# Fitting a nanobody to the PARP2 catalytic domain

How can a binder cover exposed aromatic rings while also satisfying the charged and polar groups beside them? That is the problem at this loop-rich site on the catalytic domain of human poly [ADP-ribose] polymerase 2 (PARP2). All structures and outcomes here are computed predictions, untested by experiment.

Target sequence: HPLDQHYRNLHCALRPLDHESYEFKVISQYLQSTHAPTHSDYTMTLLDLFEVEKDGEKEAFREDLHNRMLLWHGSRMSNWVGILSHGLRIAPPEAPITGYMFGKGIYFADMSSKSANYCFASRLKNTGLLLLSEVALGQCNELLEANPKAEGLLQGKHSTKGLGKMAPSSAHFVTLNGSTVPLGPASDTGILNPDGYTLNYNEYIVYNPNQVRMRYLLKVQFNFLQLW

Starting nanobody: EVQLVESGGGLVKPGGSLRLSCAASGFTFNEYALAWFRQAPGKEREFVSAISAFGSTDYADSVKGRFTISRDNAKNSLYLQMNSLRAEDTAVYYCARVMGFEASSEEELYTYWGQGTLVTVSS

Modelled complex:
């Protein structure tokens, strides 16, 4: 039937997780504890959680790289069929460079609301999807501010990390299926850029899709503050 | 708390100019796109202009070439320079913020709004 063919054409298994499961509880805590204080104009309610298994990603994944973290990605609702069908992709060379602070790579956050802002939810369209991926970061090239040529600066390192002034503390980190989950709350990192602007929160960029394995898809409801 | 406060409205003759300001507080200004909308008496609110977090601009056809949107991230302020004003530009002008860095002409995507400033264009 056409609907079954559409799902099979995704080449991506989605299995709902029980709300009482350990994974649901850890991911719910990650969602809530990494909601940034600068994004307090909304809250998020976790409606559903799906385990994701994209055909071929496990086999391609750089399991040889260290520093594996479970990290956030957000996008408009209209993009998710493409993301699930093809995986997270690097923009083609001819695409505009809008929003590519560290060049054309795949962008992740350790703060849930930083990624949730990319959903572009509204009061009328108040649901969105967030993705958690296992990301093999390896050795990060750490940058204080935007650099569109960041990929060329790696010099054998495996990822770019834009350093934020607030981040989840390693004292709160947990492990889920071999990946670090940087639970919040965020705290001051002590990082400042006196000669330029400083990112509020970390940004993680990889430049090869084999460093990413999509693992969980969250359906969330956005609750915006009352205006009066 | 998110606040957007418009100012700079007033009475102006046709062909004249006004500059509207929107002072923003309660959020990290440089992370968000912002826009101007307007509502004339008896009409639905309509898109005027938007500016992304990175400075890209968009304009309604009715104002292209006459209005200029800009932002000053150091002052947390959004501006609308309105030149060659016409009677049909008479409206309450609203500053609005979307969720995220991309601007849009779609009113429903804007989650926070100012109270508006009145612009009257008449002889």
């Amino acid at each position: 039937h056409p609907l079954d063919q559409h799902y099979r054409n995704l080449h991506c298994a989605l299995r709902p997780l029980d709300h009482e499961s350990y994974e649901f509880k850890v991911i719910s805590q990650y969602l809530q504890s990494t909601h940034a204080p600068t994004h307090s104009d909304y809250t998020m309610t976790l409606l559903d959680l799906f385990e994701v298994e994209k055909d071929g990603e496990k086999e391609a994944f750089r399991e040889d790289l260290h520093n594996r973290m479970l990290l956030w990605h957000g996008s408009r609702m209209s993009n998710w069929v493409g993301i699930l069908s093809h995986g997270l992709r690097i923009a083609p060379p001819e695409a505009p460079i809008t929003g590519y602070m560290f060049g054309k790579g795949i962008y992740f956050a350790d703060m849930s609301s930083k990624s949730a802002n990319y959903c572009f939810a509204s009061r009328l369209k108040n649901t969105g999807l967030l993705l958690l991926s296992e990301v093999a970061l390896g050795q990060c090239n750490e940058l204080l501010e935007a650099n569109p040529k960041a990929e060329g600066l790696l010099q054998g390192k495996h990822s770019t990390k834009g350093l934020g002034k607030m981040a989840p503390s390693s004292a709160h980190f947990v492990t889920l299926n071999g990946s670090t989950v940087p639970l919040g709350p965020a705290s001051d990192t002590g990082i400042l850029n006196p000669d330029g602007y400083t990112l509020n929160y970390n940004e993680y960029i990889v430049y090869n899709p084999n460093q990413v394995r999509m693992r969980y898809l969250l359906k969330v409801q956005f609750n915006f503050l009352q205006l009066w | 708390e998110v606040q957007l406060v418009e100012s700079g409205g007033g009475l102006v003759k046709p062909g004249g100019s006004l500059r509207l300001s929107c002072a923003a507080s309660g959020f990290t200004f440089n992370e968000y796109a912002l826009a101007w909308f307007r509502q004339a008496p008896g009409k639905e609110r309509e898109f005027v202009s938007a500016i992304s977090a990175f400075g890209s601009t968009d304009y309604a056809d009715s104002v292209k070439g006459r209005f200029t949107i800009s932002r000053d991230n150091a002052k947390n302020s959004l501006y609308l320079q309105m030149n060659s004003l016409r009677a049909e530009d008479t409206a309450v002008y609203y500053c609005a913020r979307v969720m995220g860095f991309e601007a849009s002409s779609e009113e429903e995507l804007y989650t926070y709004w100012g109270q508006g400033t009145l612009v009257t264009v008449s002889s």

Numbering runs sequentially along each chain, without an antibody scheme. Residues belong to the binder unless marked as the target's. Each trial edits the incumbent, the best design so far, and is compared with it.

## CDR3 along the target's loops

Q: R97 forms a salt bridge with target D41, M99 nestles among target Y42, N117, F120, A121, F222 and F224, and Y112 contacts target D41 and L227. Is it true that R97Y, M99I and Y112K together leave binding unaffected?

A: No, predicted binding drops sharply, and no reliable pose emerges. Losing the salt bridge or the hydrophobic packing could be responsible, but the edits cannot be judged separately.

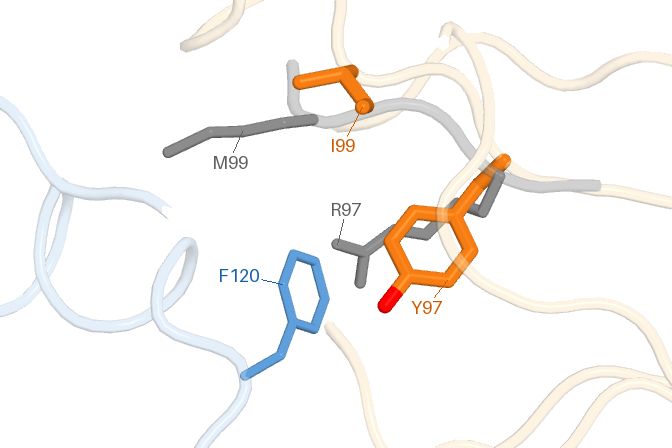
M99I and R97Y near target F120, with the old binder overlaid on the new pose, old side chains gray, new ones orange and target residues blue. Each close-up shows one of several predicted models, with close polar atoms joined by dashes; a bond that most other predictions lack is treated as absent in the text.

Q: T111 rests against target S122 and F224, and its backbone hydrogen-bonds to target R123. In short, what is the expected effect of T111L?

A: It is expected to diminish binding greatly. The binder's placement becomes uncertain, so contacts cannot explain the loss.

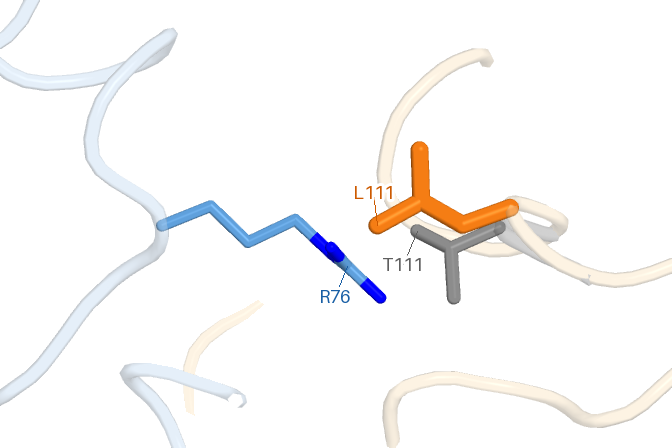
T111L near target R76, with the old binder overlaid on the new pose.

Q: L109 only grazes target F120 and S122. Does L109F hold the target more firmly than the incumbent does?

A: No, less firmly, by prediction. Without a dependable pose the cause stays open, and the starting design remains the incumbent.

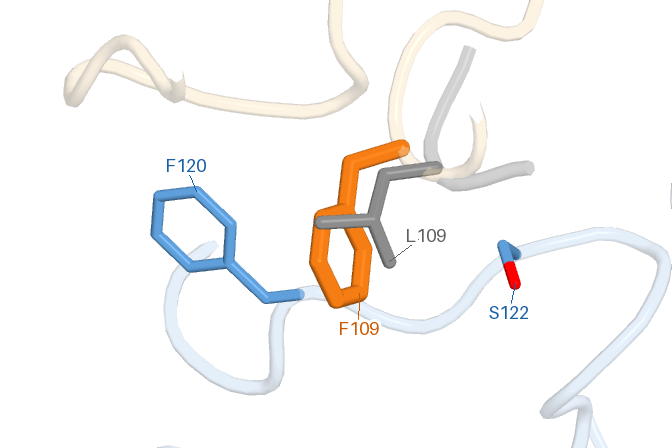
L109F beside target F120 and S122.

Q: E102 forms a salt bridge with target R76 and lies against target F120. Would you keep E102V or drop it?

A: Keep it; predicted binding improves, making this the incumbent. The binder shifts, and valine merely brushes target G99 and Y118. T28 now meets target T38 and N30 hydrogen-bonds to target Y197 and N200, while Y32 loses its bond to target N117 and some CDR3 packing lapses. The gain may owe more to this repositioning than to valine's own contacts.

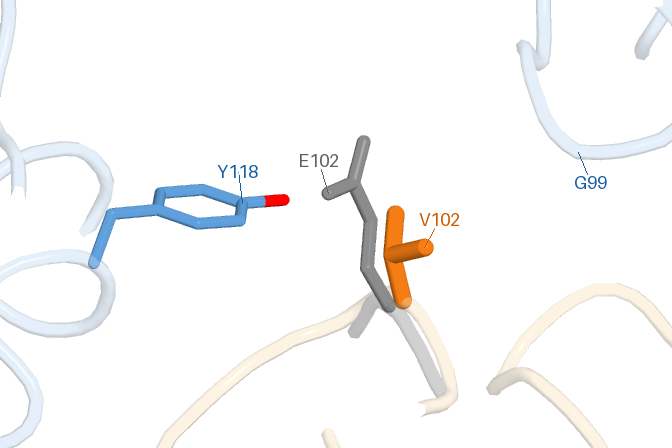
E102V near target G99 and Y118, with the old binder overlaid on the new pose.

## CDR2 and CDR3 around the aromatic surface

Q: F54 now touches target M101, A146 and Y197, F101 touches target M101, Y197 and L199, and T111 skims target A121. Does combining F54R, F101P and T111L raise, lower or preserve binding?

A: It raises predicted binding, and all three edits carry forward. In another shifted pose, R54 lies on target M101 and pairs with target E203, while P101 meets target N117 and Y118. L111 contacts target D41 and F224, its backbone bonding to target R123. No single edit can take the credit, though leucine's earlier failure suggests that its effect depends on the surrounding sequence and pose.

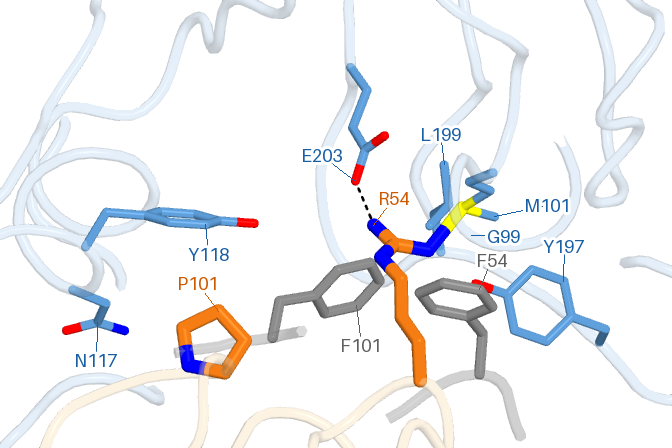
F54R and F101P among target M101, N117, Y118, Y197 and E203.

Q: V102 now sits against target Y118 and F120. In which direction does V102L push binding?

A: Slightly upward in the prediction, so leucine joins the incumbent. It touches the same rings, and its longer reach may let it cover them a little better.

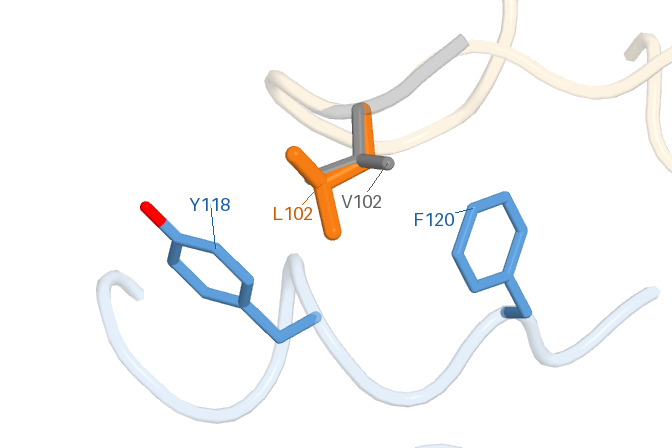
V102L beside target Y118 and F120.

Q: L111 leans on target D41 and F224. Is it true that L111Y leaves binding unaffected?

A: No, predicted binding falls steeply. Tyrosine instead hydrogen-bonds to target R123 and the backbone of target L225, and touches target W228. R54 loses its salt bridge, and M99 parts from target N117. The ring is probably too large for leucine's seat, and its new bonds seem not to compensate.

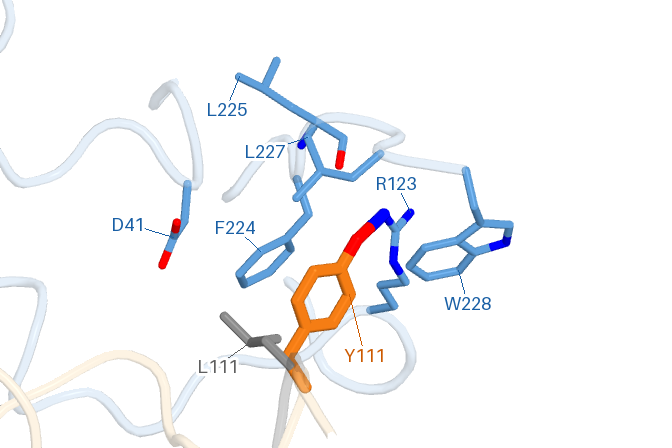
L111Y among target D41, R123, F224, L225 and W228.

Q: R54 touches target M101 and pairs with target E203, but lies near the like charge of target K114. Briefly, what should R54Y do to binding?

A: It is expected to have essentially no effect, so arginine stays. Tyrosine retains the contact with target M101 and hydrogen-bonds to target Y118. Removing both an attraction and a repulsion may be an even trade.

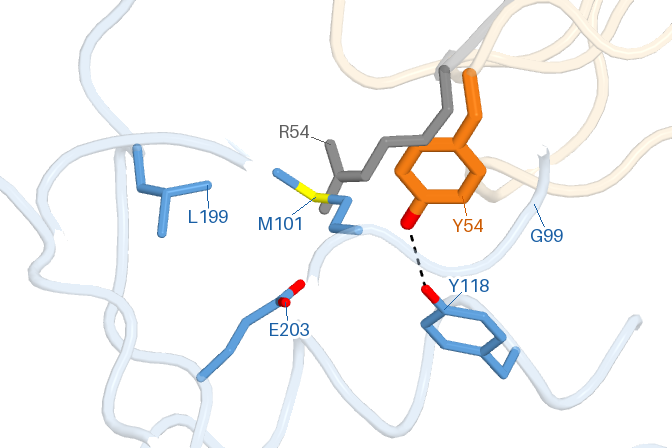
R54Y near target M101, Y118 and E203.

Q: L102 covers target Y118 and F120. Does L102E leave the target more firmly bound?

A: No, about as firmly, as modelled, and leucine remains. Glutamate meets the same rings, presumably through its methylene groups, while S104 gains a hydrogen bond to target R76. Reach may count for more than charge here.

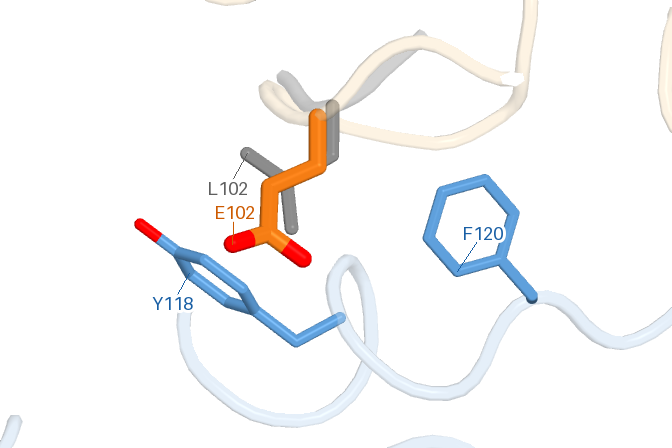
L102E beside target Y118 and F120.

Q: L109 now rests on target F120. Would you keep L109Y or drop it?

A: Either way; predicted binding hardly shifts, and the incumbent stands. Tyrosine adds contact with target S122, as does E108, but the salt bridges from R54 to target E203 and from E106 to target R76 disappear. Gains and losses plausibly cancel.

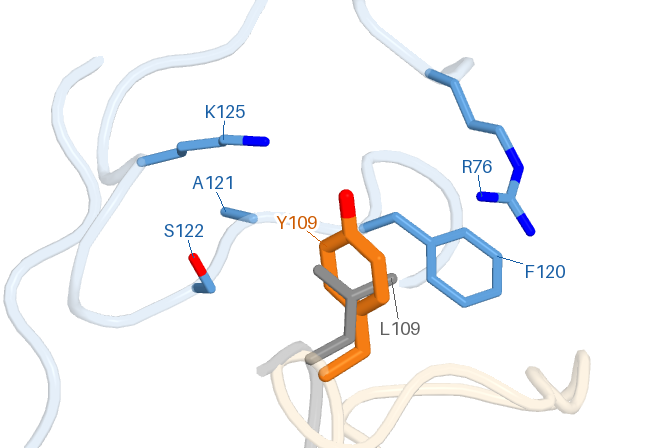
L109Y near target R76, F120 and S122.

Q: G100 makes only faint contact with target N117. Does G100T raise, lower or preserve binding?

A: It lowers predicted binding severely, leaving no trustworthy pose. Glycine takes little room and permits backbone angles that threonine disfavors, so the loop may need its smallness or its flexibility.

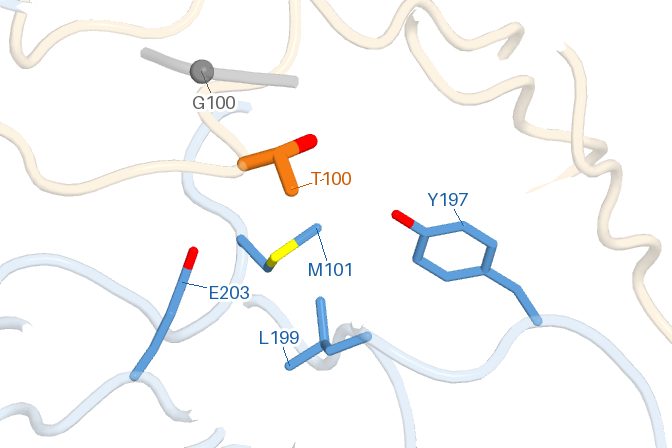
G100T near target M101, Y197, L199 and E203, with the old binder overlaid on the new pose.

Q: A103 just reaches target F120. Which way does A103Y push binding?

A: Nowhere much; predicted binding stays put, and alanine is retained. Tyrosine also only skims target F120, which suggests that the added bulk goes unused.

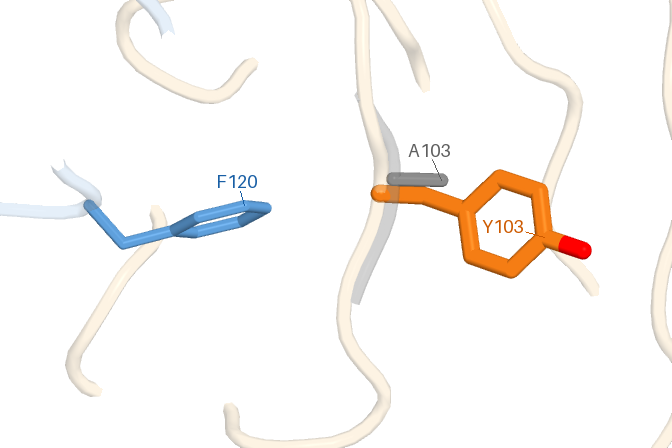
A103Y beside target F120.

Q: R54 engages target M101 and E203, L102 lies on target Y118 and F120, and E107 has no lasting partner on the target. Is it true that R54Y, L102R and E107A together leave binding unaffected?

A: Yes, predicted binding is essentially unaffected, and none is carried forward. Y54 contacts target M101 and Y197, R102 touches target Y118 and bonds to the backbone of target G99, and A107 remains unengaged. These positions appear tolerant, although opposing effects could be hidden.

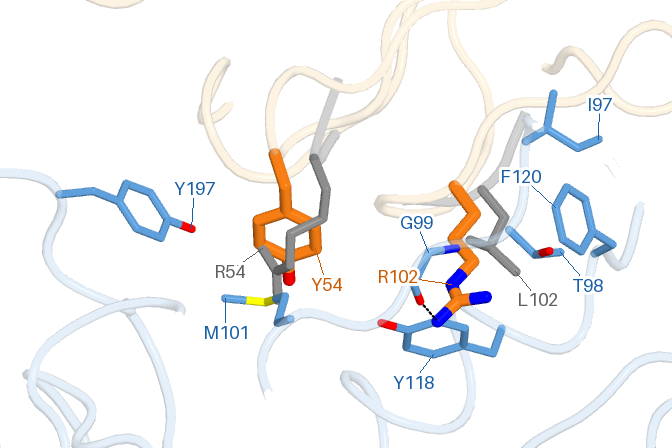
R54Y and L102R among target G99, M101, Y118, F120 and Y197.

## Polar side chains in CDR1 and CDR3

Q: E31 hydrogen-bonds to target T38, H39 and N200. What is the expected effect of E31N?

A: It is expected to weaken binding greatly, and the binder can no longer be placed with confidence. Shorter and uncharged, asparagine probably cannot sustain glutamate's network.

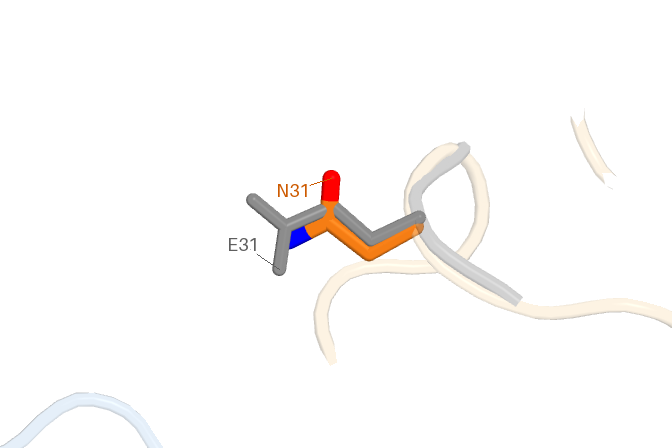
E31N, with the old binder overlaid on the new pose and no target residue near enough to draw.

Q: S104 lies against target F120. Does S104T hold the target more firmly than the incumbent does?

A: Yes, slightly more firmly in the prediction, and this variant becomes the incumbent. Threonine touches the same ring, perhaps more snugly thanks to its extra methyl group.

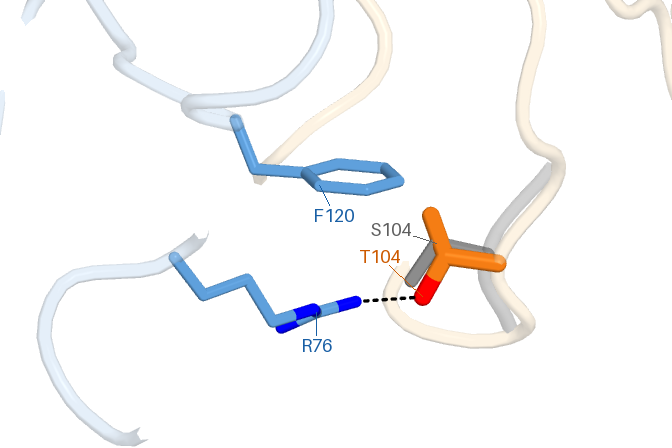
S104T near target R76 and F120.

Q: E31 links target T38, H39 and N200 through hydrogen bonds. Would you keep E31S or drop it?

A: Drop it; predicted binding suffers badly. Serine retains only the bond to target N200. Together with the asparagine result, this suggests that the site needs glutamate's length, its charge, or both.

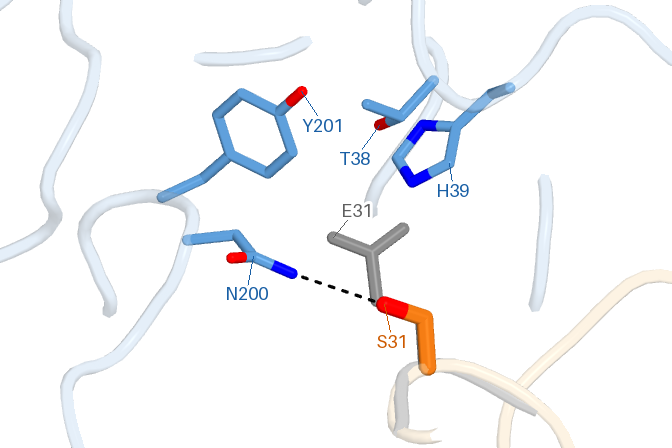
E31S among target T38, H39, N200 and Y201.

## The whole interface

The best design in the series carries F54R, F101P, E102L, S104T and T111L. It ranks far above the start in predicted binding, with a confidently modelled interface.

Final nanobody: EVQLVESGGGLVKPGGSLRLSCAASGFTFNEYALAWFRQAPGKEREFVSAISARGSTDYADSVKGRFTISRDNAKNSLYLQMNSLRAEDTAVYYCARVMGPLATSEEELYLYWGQGTLVTVSS

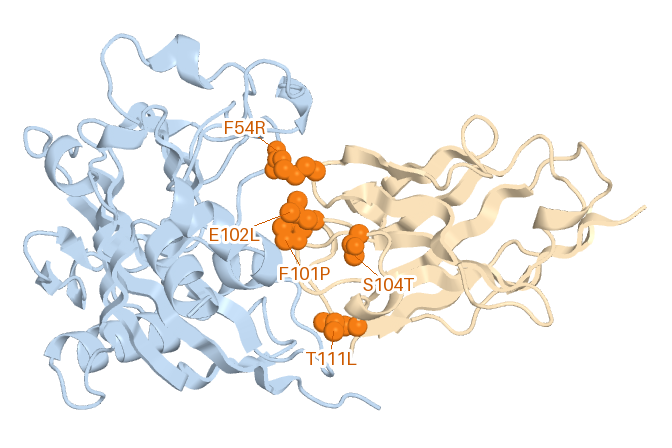
The final complex, with the target pale blue, the binder pale orange and side chains that differ from the start as orange spheres.

The predictions favor a hydrophobic CDR3 face flanked by polar anchors. Glutamate at binder position 31 ties together target T38, H39 and N200. R97 and Y112 engage target D41, and M99 sits among the target's aromatic rings, though these three are tested only as a group. Around target Y118 and F120, the favored loop has glycine at 100, a side chain longer than valine at 102 and threonine at 104, the last two by small margins. P101 beside target Y118 and L111 against target F224 suit the final pose, with support only as part of a combined change.

Binder positions 54, 103 and 107 appear more forgiving, and rings at 109 bring no predicted gain. The changes to avoid, by these predictions, are a short neutral residue at 31, threonine at 100, tyrosine at 111, and the joint loss of R97, M99 and Y112.